The target is V/A-type H+-transporting ATPase subunit E from Neptunomonas.

Target sequence: MSQSLDIKQSASGVQELIDQIREKGVSEGKTQGSRIVEEAEQRAAWIIKQATEEAEAIKKEADANYRFVTEAGNGALALAFRDIKLKLKDELSIQFSEQLRKLVEKELQDPDTLRLLLISAVSKISIPEAPHTIALPDKTLGLNELREDPSSLERGALVELVSDTAKKMLTKGVDIRLDSNINSGFVFLLNDGEITVEVTDKSLSNMLLKHLQPRFRAILEGVVS

Starting binder: DSDEEIKKKLKEAREAKKKGDLNLRKVLAILYLLAVNGEFDGEIAEEFIDIFFDLFFDEYFRR

Modelled complex:
Amino acid sequence: MSQSLDIKQSASGVQELIDQIREKGVSEGKTQGSRIVEEAEQRAAWIIKQATEEAEAIKKEADANYRFVTEAGNGALALAFRDIKLKLKDELSIQFSEQLRKLVEKELQDPDTLRLLLISAVSKISIPEAPHTIALPDKTLGLNELREDPSSLERGALVELVSDTAKKMLTKGVDIRLDSNINSGFVFLLNDGEITVEVTDKSLSNMLLKHLQPRFRAILEGVVS
Amino acid sequence: DSDEEIKKKLKEAREAKKKGDLNLRKVLAILYLLAVNGEFDGEIAEEFIDIFFDLFFDEYFRR
Repeated sequence: MSQSLDIKQSASGVQELIDQIREKGVSEGKTQGSRIVEEAEQRAAWIIKQATEEAEAIKKEADANYRFVTEAGNGALALAFRDIKLKLKDELSIQFSEQLRKLVEKELQDPDTLRLLLISAVSKISIPEAPHTIALPDKTLGLNELREDPSSLERGALVELVSDTAKKMLTKGVDIRLDSNINSGFVFLLNDGEITVEVTDKSLSNMLLKHLQPRFRAILEGVVS
Repeated sequence: DSDEEIKKKLKEAREAKKKGDLNLRKVLAILYLLAVNGEFDGEIAEEFIDIFFDLFFDEYFRR
């Protein structure tokens, strides 16, 4: 009788031990599984964080390089454009000066223009105490006709260059000289050459350009900004 | 005398402008006289400088 009760108690105690071992094994397996998953998730998050930080660093560097190159390129283009505008203005000013010199040279071949300039020059000059000399280009129109008929020197083509007023002042001592250094116009020599009045393509062009070139340049500033 | 000559040339140039006969040669001659007489900074000079540039640009930019 008691041996049977001891067997039943012993069997119940063994089954409870088996149940406790199973519950402990399942609980420890769940805990270890949760720890493995948590560690894997933490490692995955850390890897993603490192990759994200590296990707952002690369992107920031690329953006900085793009901005640097873009700003430097824009600055270089602005300087190049400014330099082109300055060179254009300079070249147009040179062309204006060349065209003005050509116009002055052409107009000084006109006898009526020379006459008016001679009258103006004589009107401005004090009466000299020494003889006057007028230096003309060696290819002055009409001088060949005067050379072929010397008696017409005072009546020929040179008289057409002198007005009645200038003729009255000049006829008492005027010497006429040919000068190969004069391209167009004339040089009025006073006091044996100590005082000169130069009315040539060079002198008139320089005088006019002194006044006209700043005006032309100001017009260019309004057109080419 | 030179003042009267200049005034005469200026009157002739203004009449020529009204008729359309004013050209670059005539304006250049007036600018010579003004420059030689030291009057290039006056109101009269400004009138003919403006005419000069109008005629100059017309001649050299019509090509």

Every structure and binding change here is a computational prediction, not a measurement.

Round 1 puts Glu5Lys and Tyr32His into the starting binder, our initial template, and the calculations indicate that the pair strongly disfavors complex formation. In the template, Glu5 rests against target Leu116, while Tyr32 sits among target Val104, Thr113, Leu117, Leu204 and Leu208. The variant has no reliable pose. A polar histidine may suit that greasy pocket poorly, but the charge reversal at position 5 could also be responsible. Both are dropped.

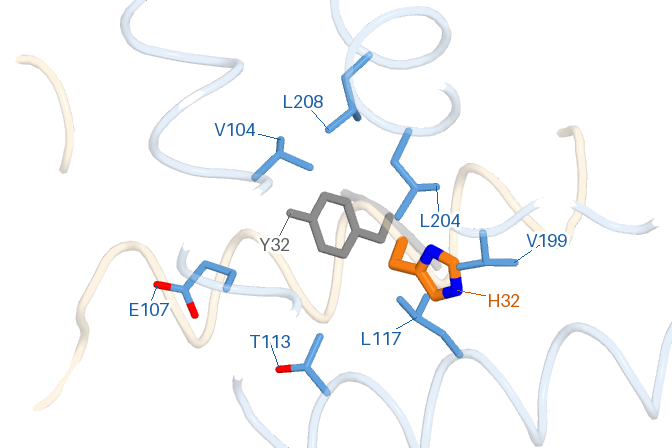
Tyr32His overlaid on the template's pose near target Val104, Leu117, Leu204 and Leu208, with the old side chain gray, the new one orange and target residues blue. Only one of the repeated predictions is pictured each time, with dashes for its possible hydrogen bonds; the text goes by what most predictions agree on, which may be fewer bonds.

In round 2, predicted affinity following Leu24Tyr turns out much lower. Leu24, on the binder's second helix, leans on target Leu103, and with tyrosine there the model cannot settle on a complex. My inference is that the large, rigid ring doesn't fit where a compact aliphatic group does, so leucine stays.

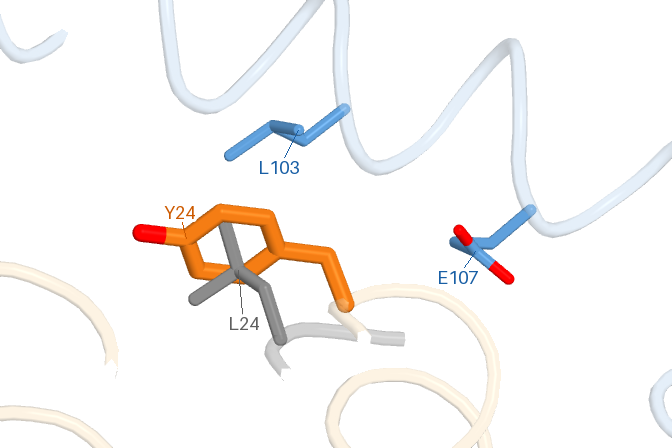
Leu24Tyr overlaid on the template's pose, beside target Leu103 and Glu107.

Round 3 tries Asp41Glu, and modelled binding drops sharply. Asp41 lies in the loop between the binder's second and third helices and only grazes target His211, yet the glutamate version yields no trustworthy pose. That faint contact doesn't explain the result, though aspartate may help shape the loop. The template is unchanged.

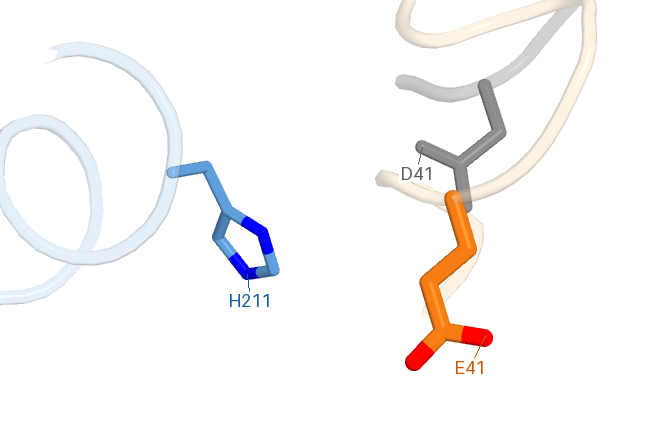
Asp41Glu next to target His211.

Round 4 gives us the Phe40Leu plus Ile51Val variant, which is predicted to bind more strongly. In the binder's loop, Phe40 contacts target Leu208, His211 and Leu212. Leucine keeps the first two, and neighboring Asp41 gains a hydrogen bond to His211. Position 51, on the third helix, has no lasting target contact with either side chain. A smaller hydrophobe may let the loop seat better, though the two effects can't be separated. Both substitutions enter the template.

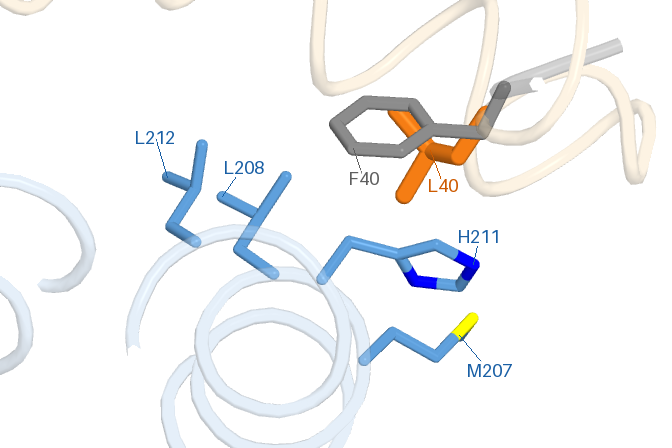
Phe40Leu with target Met207, Leu208, His211 and Leu212.

Round 5 pairs Ile49Trp with Phe57Tyr on the third helix, and the way I read the prediction, that is a loss for binding. Tryptophan keeps isoleucine's contacts with target Leu212 and Arg215, reaches Leu208 and His211, and hydrogen bonds to the latter. Tyr57 holds on to target Phe216 but loses Ile219.

The binder also shifts, picking up some packing elsewhere while giving up Ser2's hydrogen bond to target Ser123, Glu5's contact with target Leu116 and Arg25's salt bridge to target Glu107. Extra local contacts can evidently come at a price across the interface. Neither substitution is kept.

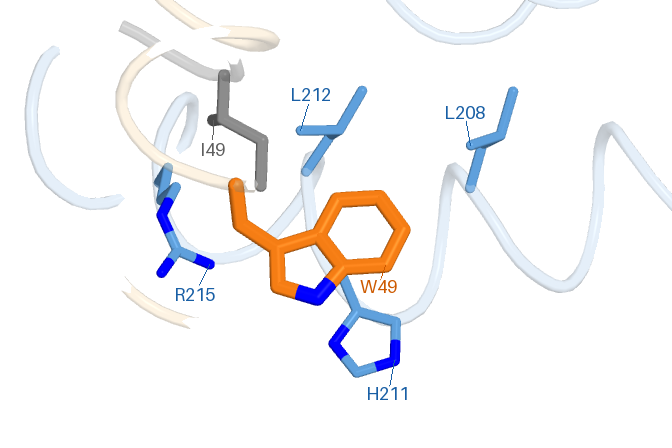
Ile49Trp among target Leu208, His211, Leu212 and Arg215.

For round 6, Ala35Gln with Tyr60Asn, the model expects binding to fall steeply. Ala35 on the second helix sits against target Met207, and Tyr60 on the third lies along target Gln99. No dependable pose emerges with the two amides. Crowding at 35 and the loss of the ring at 60 are both plausible causes, and the template keeps its own residues.

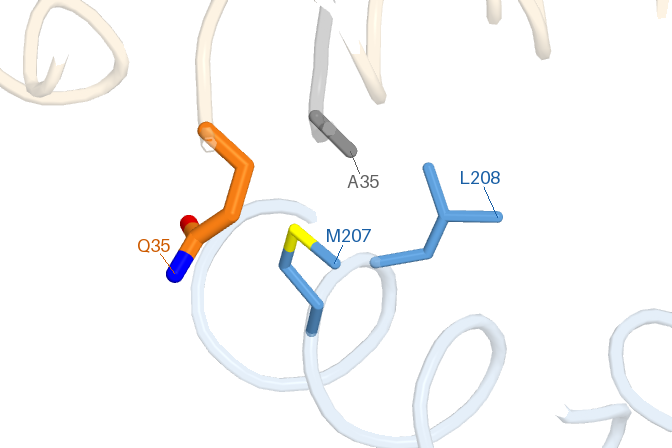
Ala35Gln beside target Met207 and Leu208.

Round 7 tests Ala35Asn alone, and the calculations indicate that it disfavors the complex. Asparagine still touches target Met207, but the binder moves. Its Leu28 and Leu31 pick up target Leu208, while Leu28 leaves target Leu103 and the first helix loses contacts with target Leu116 and Ser123. I suspect this spot has room for little more than a methyl group. Alanine stays.

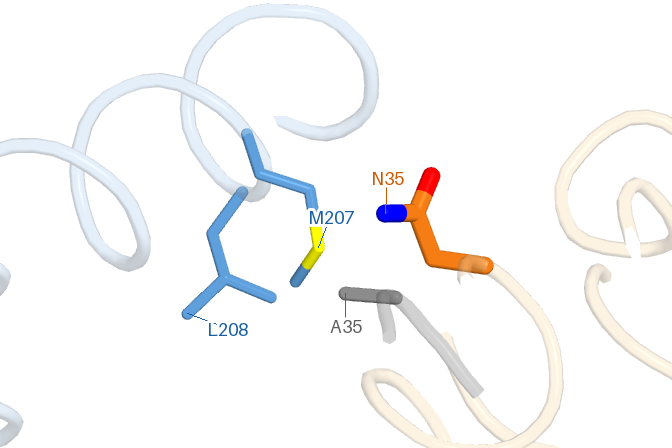
Ala35Asn beside target Met207 and Leu208.

Round 8 combines Ala35Ile and Asp41Glu, and computed affinity turns out far lower. The template has Ala35 on target Met207 and Asp41 hydrogen bonded to target His211, whereas the variant cannot be placed with confidence. Asp41Glu did this by itself in round 3, so we learn little about isoleucine at 35. Both are discarded.

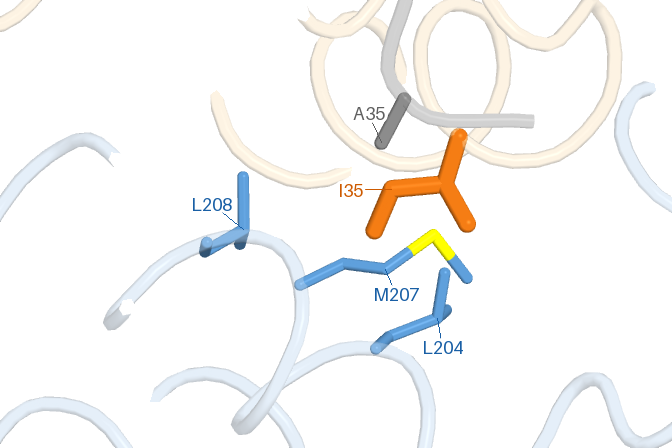
Ala35Ile overlaid on the template's pose, near target Leu204, Met207 and Leu208.

Given Leu40Asn in round 9, predicted binding drops a long way. Asparagine touches and hydrogen bonds to target His211, but the packing against target Leu208 disappears, as does Asp41's bond to His211. Gains elsewhere, including a salt bridge from binder Glu5 to target Arg115, don't compensate. Phenylalanine and leucine both cover Leu208, which suggests that nonpolar cover is this position's job. Leucine remains.

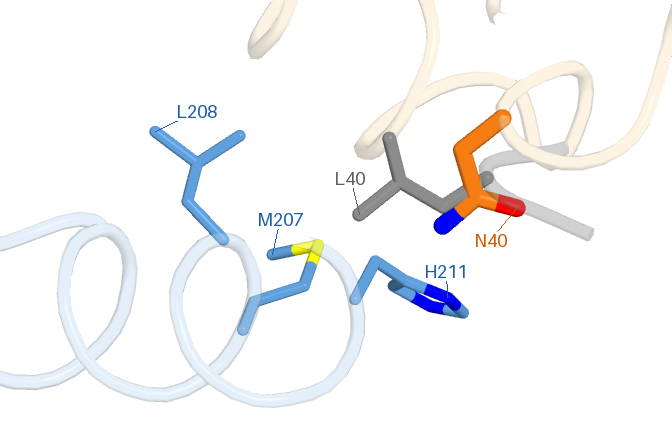
Leu40Asn with target Met207, Leu208 and His211.

Round 10 isolates the Phe57Tyr variant, which is expected to bind less strongly. Phe57 lies on target Phe216 and Ile219, while tyrosine makes no persistent target contact. Farther off, binder Tyr32 loses its hydrogen bond to the backbone of target Val104. The hydroxyl is probably unwelcome on this nonpolar patch and may account for some of round 5's result. Phenylalanine is retained.

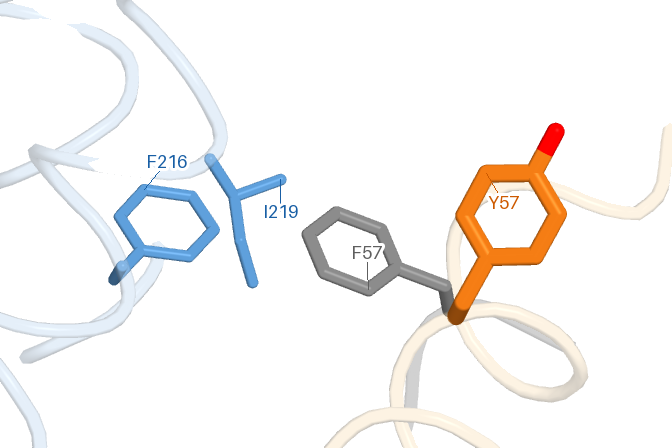
Phe57Tyr near target Phe216 and Ile219.

Round 11 is Tyr32Phe, and as I see the prediction, it is a gain for binding. Removing the hydroxyl gives up the hydrogen bond to target Val104's backbone. The ring still contacts target Val104, Glu107, Thr113, Leu117, Leu204 and Leu208 and now adds Leu108, while binder Leu33 reaches Leu117. Burying a polar group here apparently costs more than its hydrogen bond repays. Phe32 joins the template.

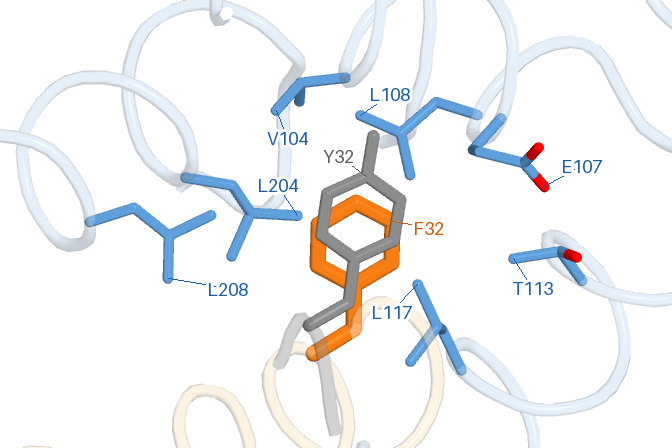
Tyr32Phe among target Val104, Leu108, Leu117, Leu204 and Leu208.

For Leu24Ile with Arg63Gln in round 12, the model expects binding to hold about level. Isoleucine meets target Leu103 just as leucine does, and position 63, at the binder's C-terminus, has no regular target contact before or after. Set beside round 2, this suggests that position 24 accepts a similarly sized aliphatic group. The template stays as it is.

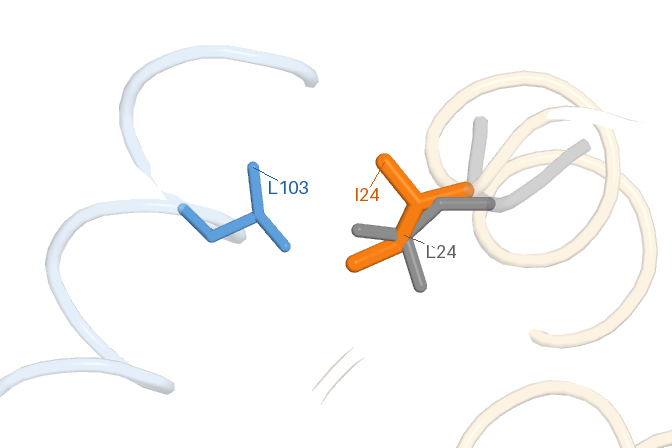
Leu24Ile against target Leu103.

Round 13 brings Asn37Ser and Phe57Leu, which the calculations indicate are together roughly neutral toward complex formation. At the end of the second helix, serine keeps asparagine's hydrogen bond to target Ser120 but loses the backbone hydrogen bond and packing with target Lys124. Leu57 retains target Phe216 and trades Ile219 for Phe96. Unless opposing effects are cancelling, position 57 needs to be nonpolar but not necessarily aromatic. Neither is carried forward.

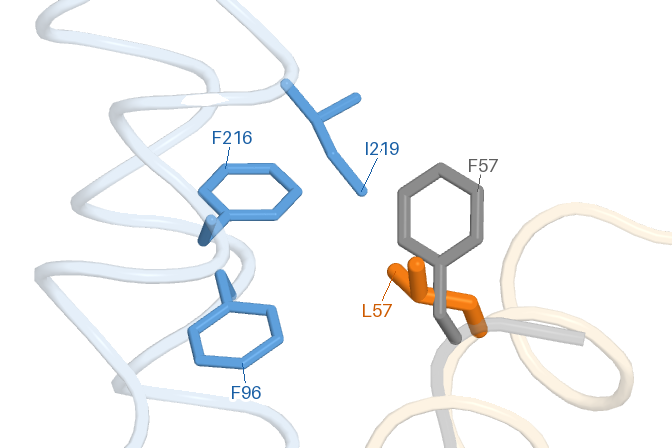
Phe57Leu with target Phe96, Phe216 and Ile219.

In round 14, modelled affinity following Leu31Ile and Phe32Leu turns out essentially unchanged. Leu32 keeps target Val104, Glu107, Leu117 and Leu204 but lets go of Leu108, Thr113 and Leu208. Ile31 now rests on Leu208, which Leu31 only brushed. Binder Val36 also reaches target Leu117, and binder Arg25 bonds to the backbone of target Lys106. The neighbors seem to make up for the missing ring, and the template doesn't change.

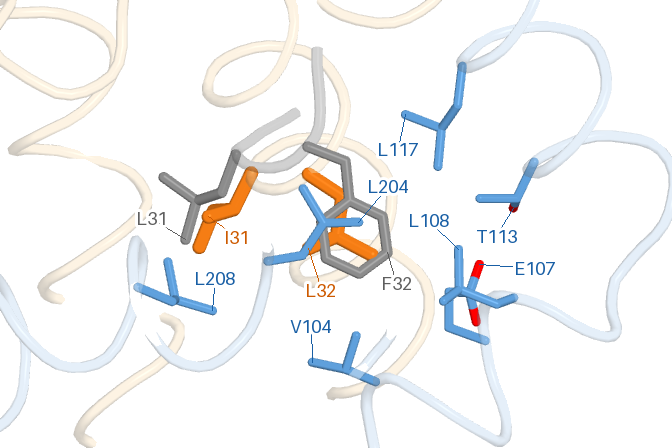
Leu31Ile and Phe32Leu near target Val104, Leu117, Leu204 and Leu208.

Given Phe32Met and Asn37Gln in round 15, predicted binding rises. Methionine keeps target Val104, Glu107, Leu108, Leu117 and Leu204 while releasing Thr113 and Leu208. Glutamine preserves the hydrogen bond to target Ser120 and the backbone bond with Lys124, though not the packing on it, and adds bonds to Ser120's backbone and to Ser123.

On the first helix, Glu5 gains a salt bridge to target Arg115 and Ile6 settles on target Ile119 and Ser120, while binder Leu33 leaves target Leu117. A flexible pocket filler and a longer polar reach could each help, but neither is tested alone. Both are kept.

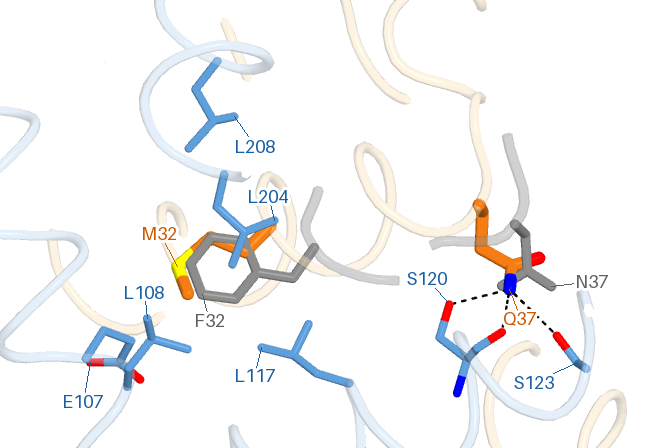
Phe32Met and Asn37Gln with target Leu108, Leu117, Ser120, Ser123 and Leu204.

That makes the round 15 variant the best design overall. It carries Tyr32Met, Asn37Gln, Phe40Leu and Ile51Val, has a confidently modelled interface, and is predicted to bind far better than the starting binder.

Final binder: DSDEEIKKKLKEAREAKKKGDLNLRKVLAILMLLAVQGELDGEIAEEFIDVFFDLFFDEYFRR

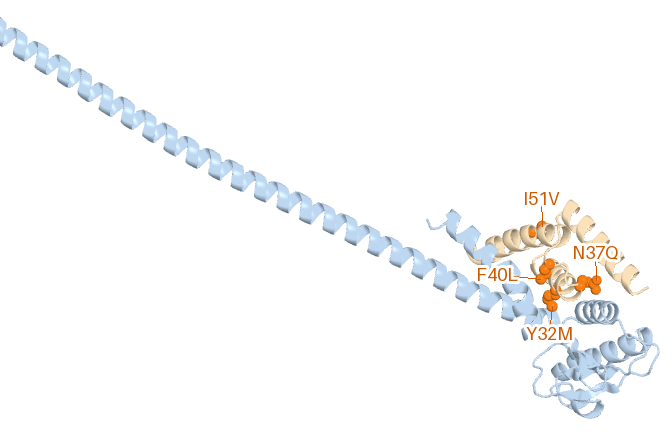
The whole final complex, with the target pale blue, the binder pale orange and side chains that differ from the start as orange spheres.

For this target, the predictions favor a hydrophobic core of moderate bulk. Binder position 32 wants a nonpolar side chain, such as methionine or phenylalanine, for the pocket around target Val104, Leu108, Leu117 and Leu204. Position 40 does best as leucine over target Leu208, position 24 as leucine or isoleucine on target Leu103, and position 35 as alanine against target Met207. Along the third helix, Ile49, Phe52, Phe53, Phe56 and Phe57 together cover target Phe96, Leu100, Leu212, Phe216 and Ile219, although positions 52, 53 and 56 are never varied.

Around that core, the favored design has Gln37 bonding to target Ser120, Ser123 and Lys124, and Asp41 to target His211. Salt bridges run from binder Glu5, Glu46 and Asp50 to target Arg115 and Arg215, and from binder Arg25 to target Glu107, though their individual worth is untested.

The predictions argue against hydroxyls at 32 and 57, asparagine at 35 or 40, tyrosine at 24 and glutamate at 41. Be wary of adding bulk or a hydrogen bond where it displaces the binder or costs nonpolar packing.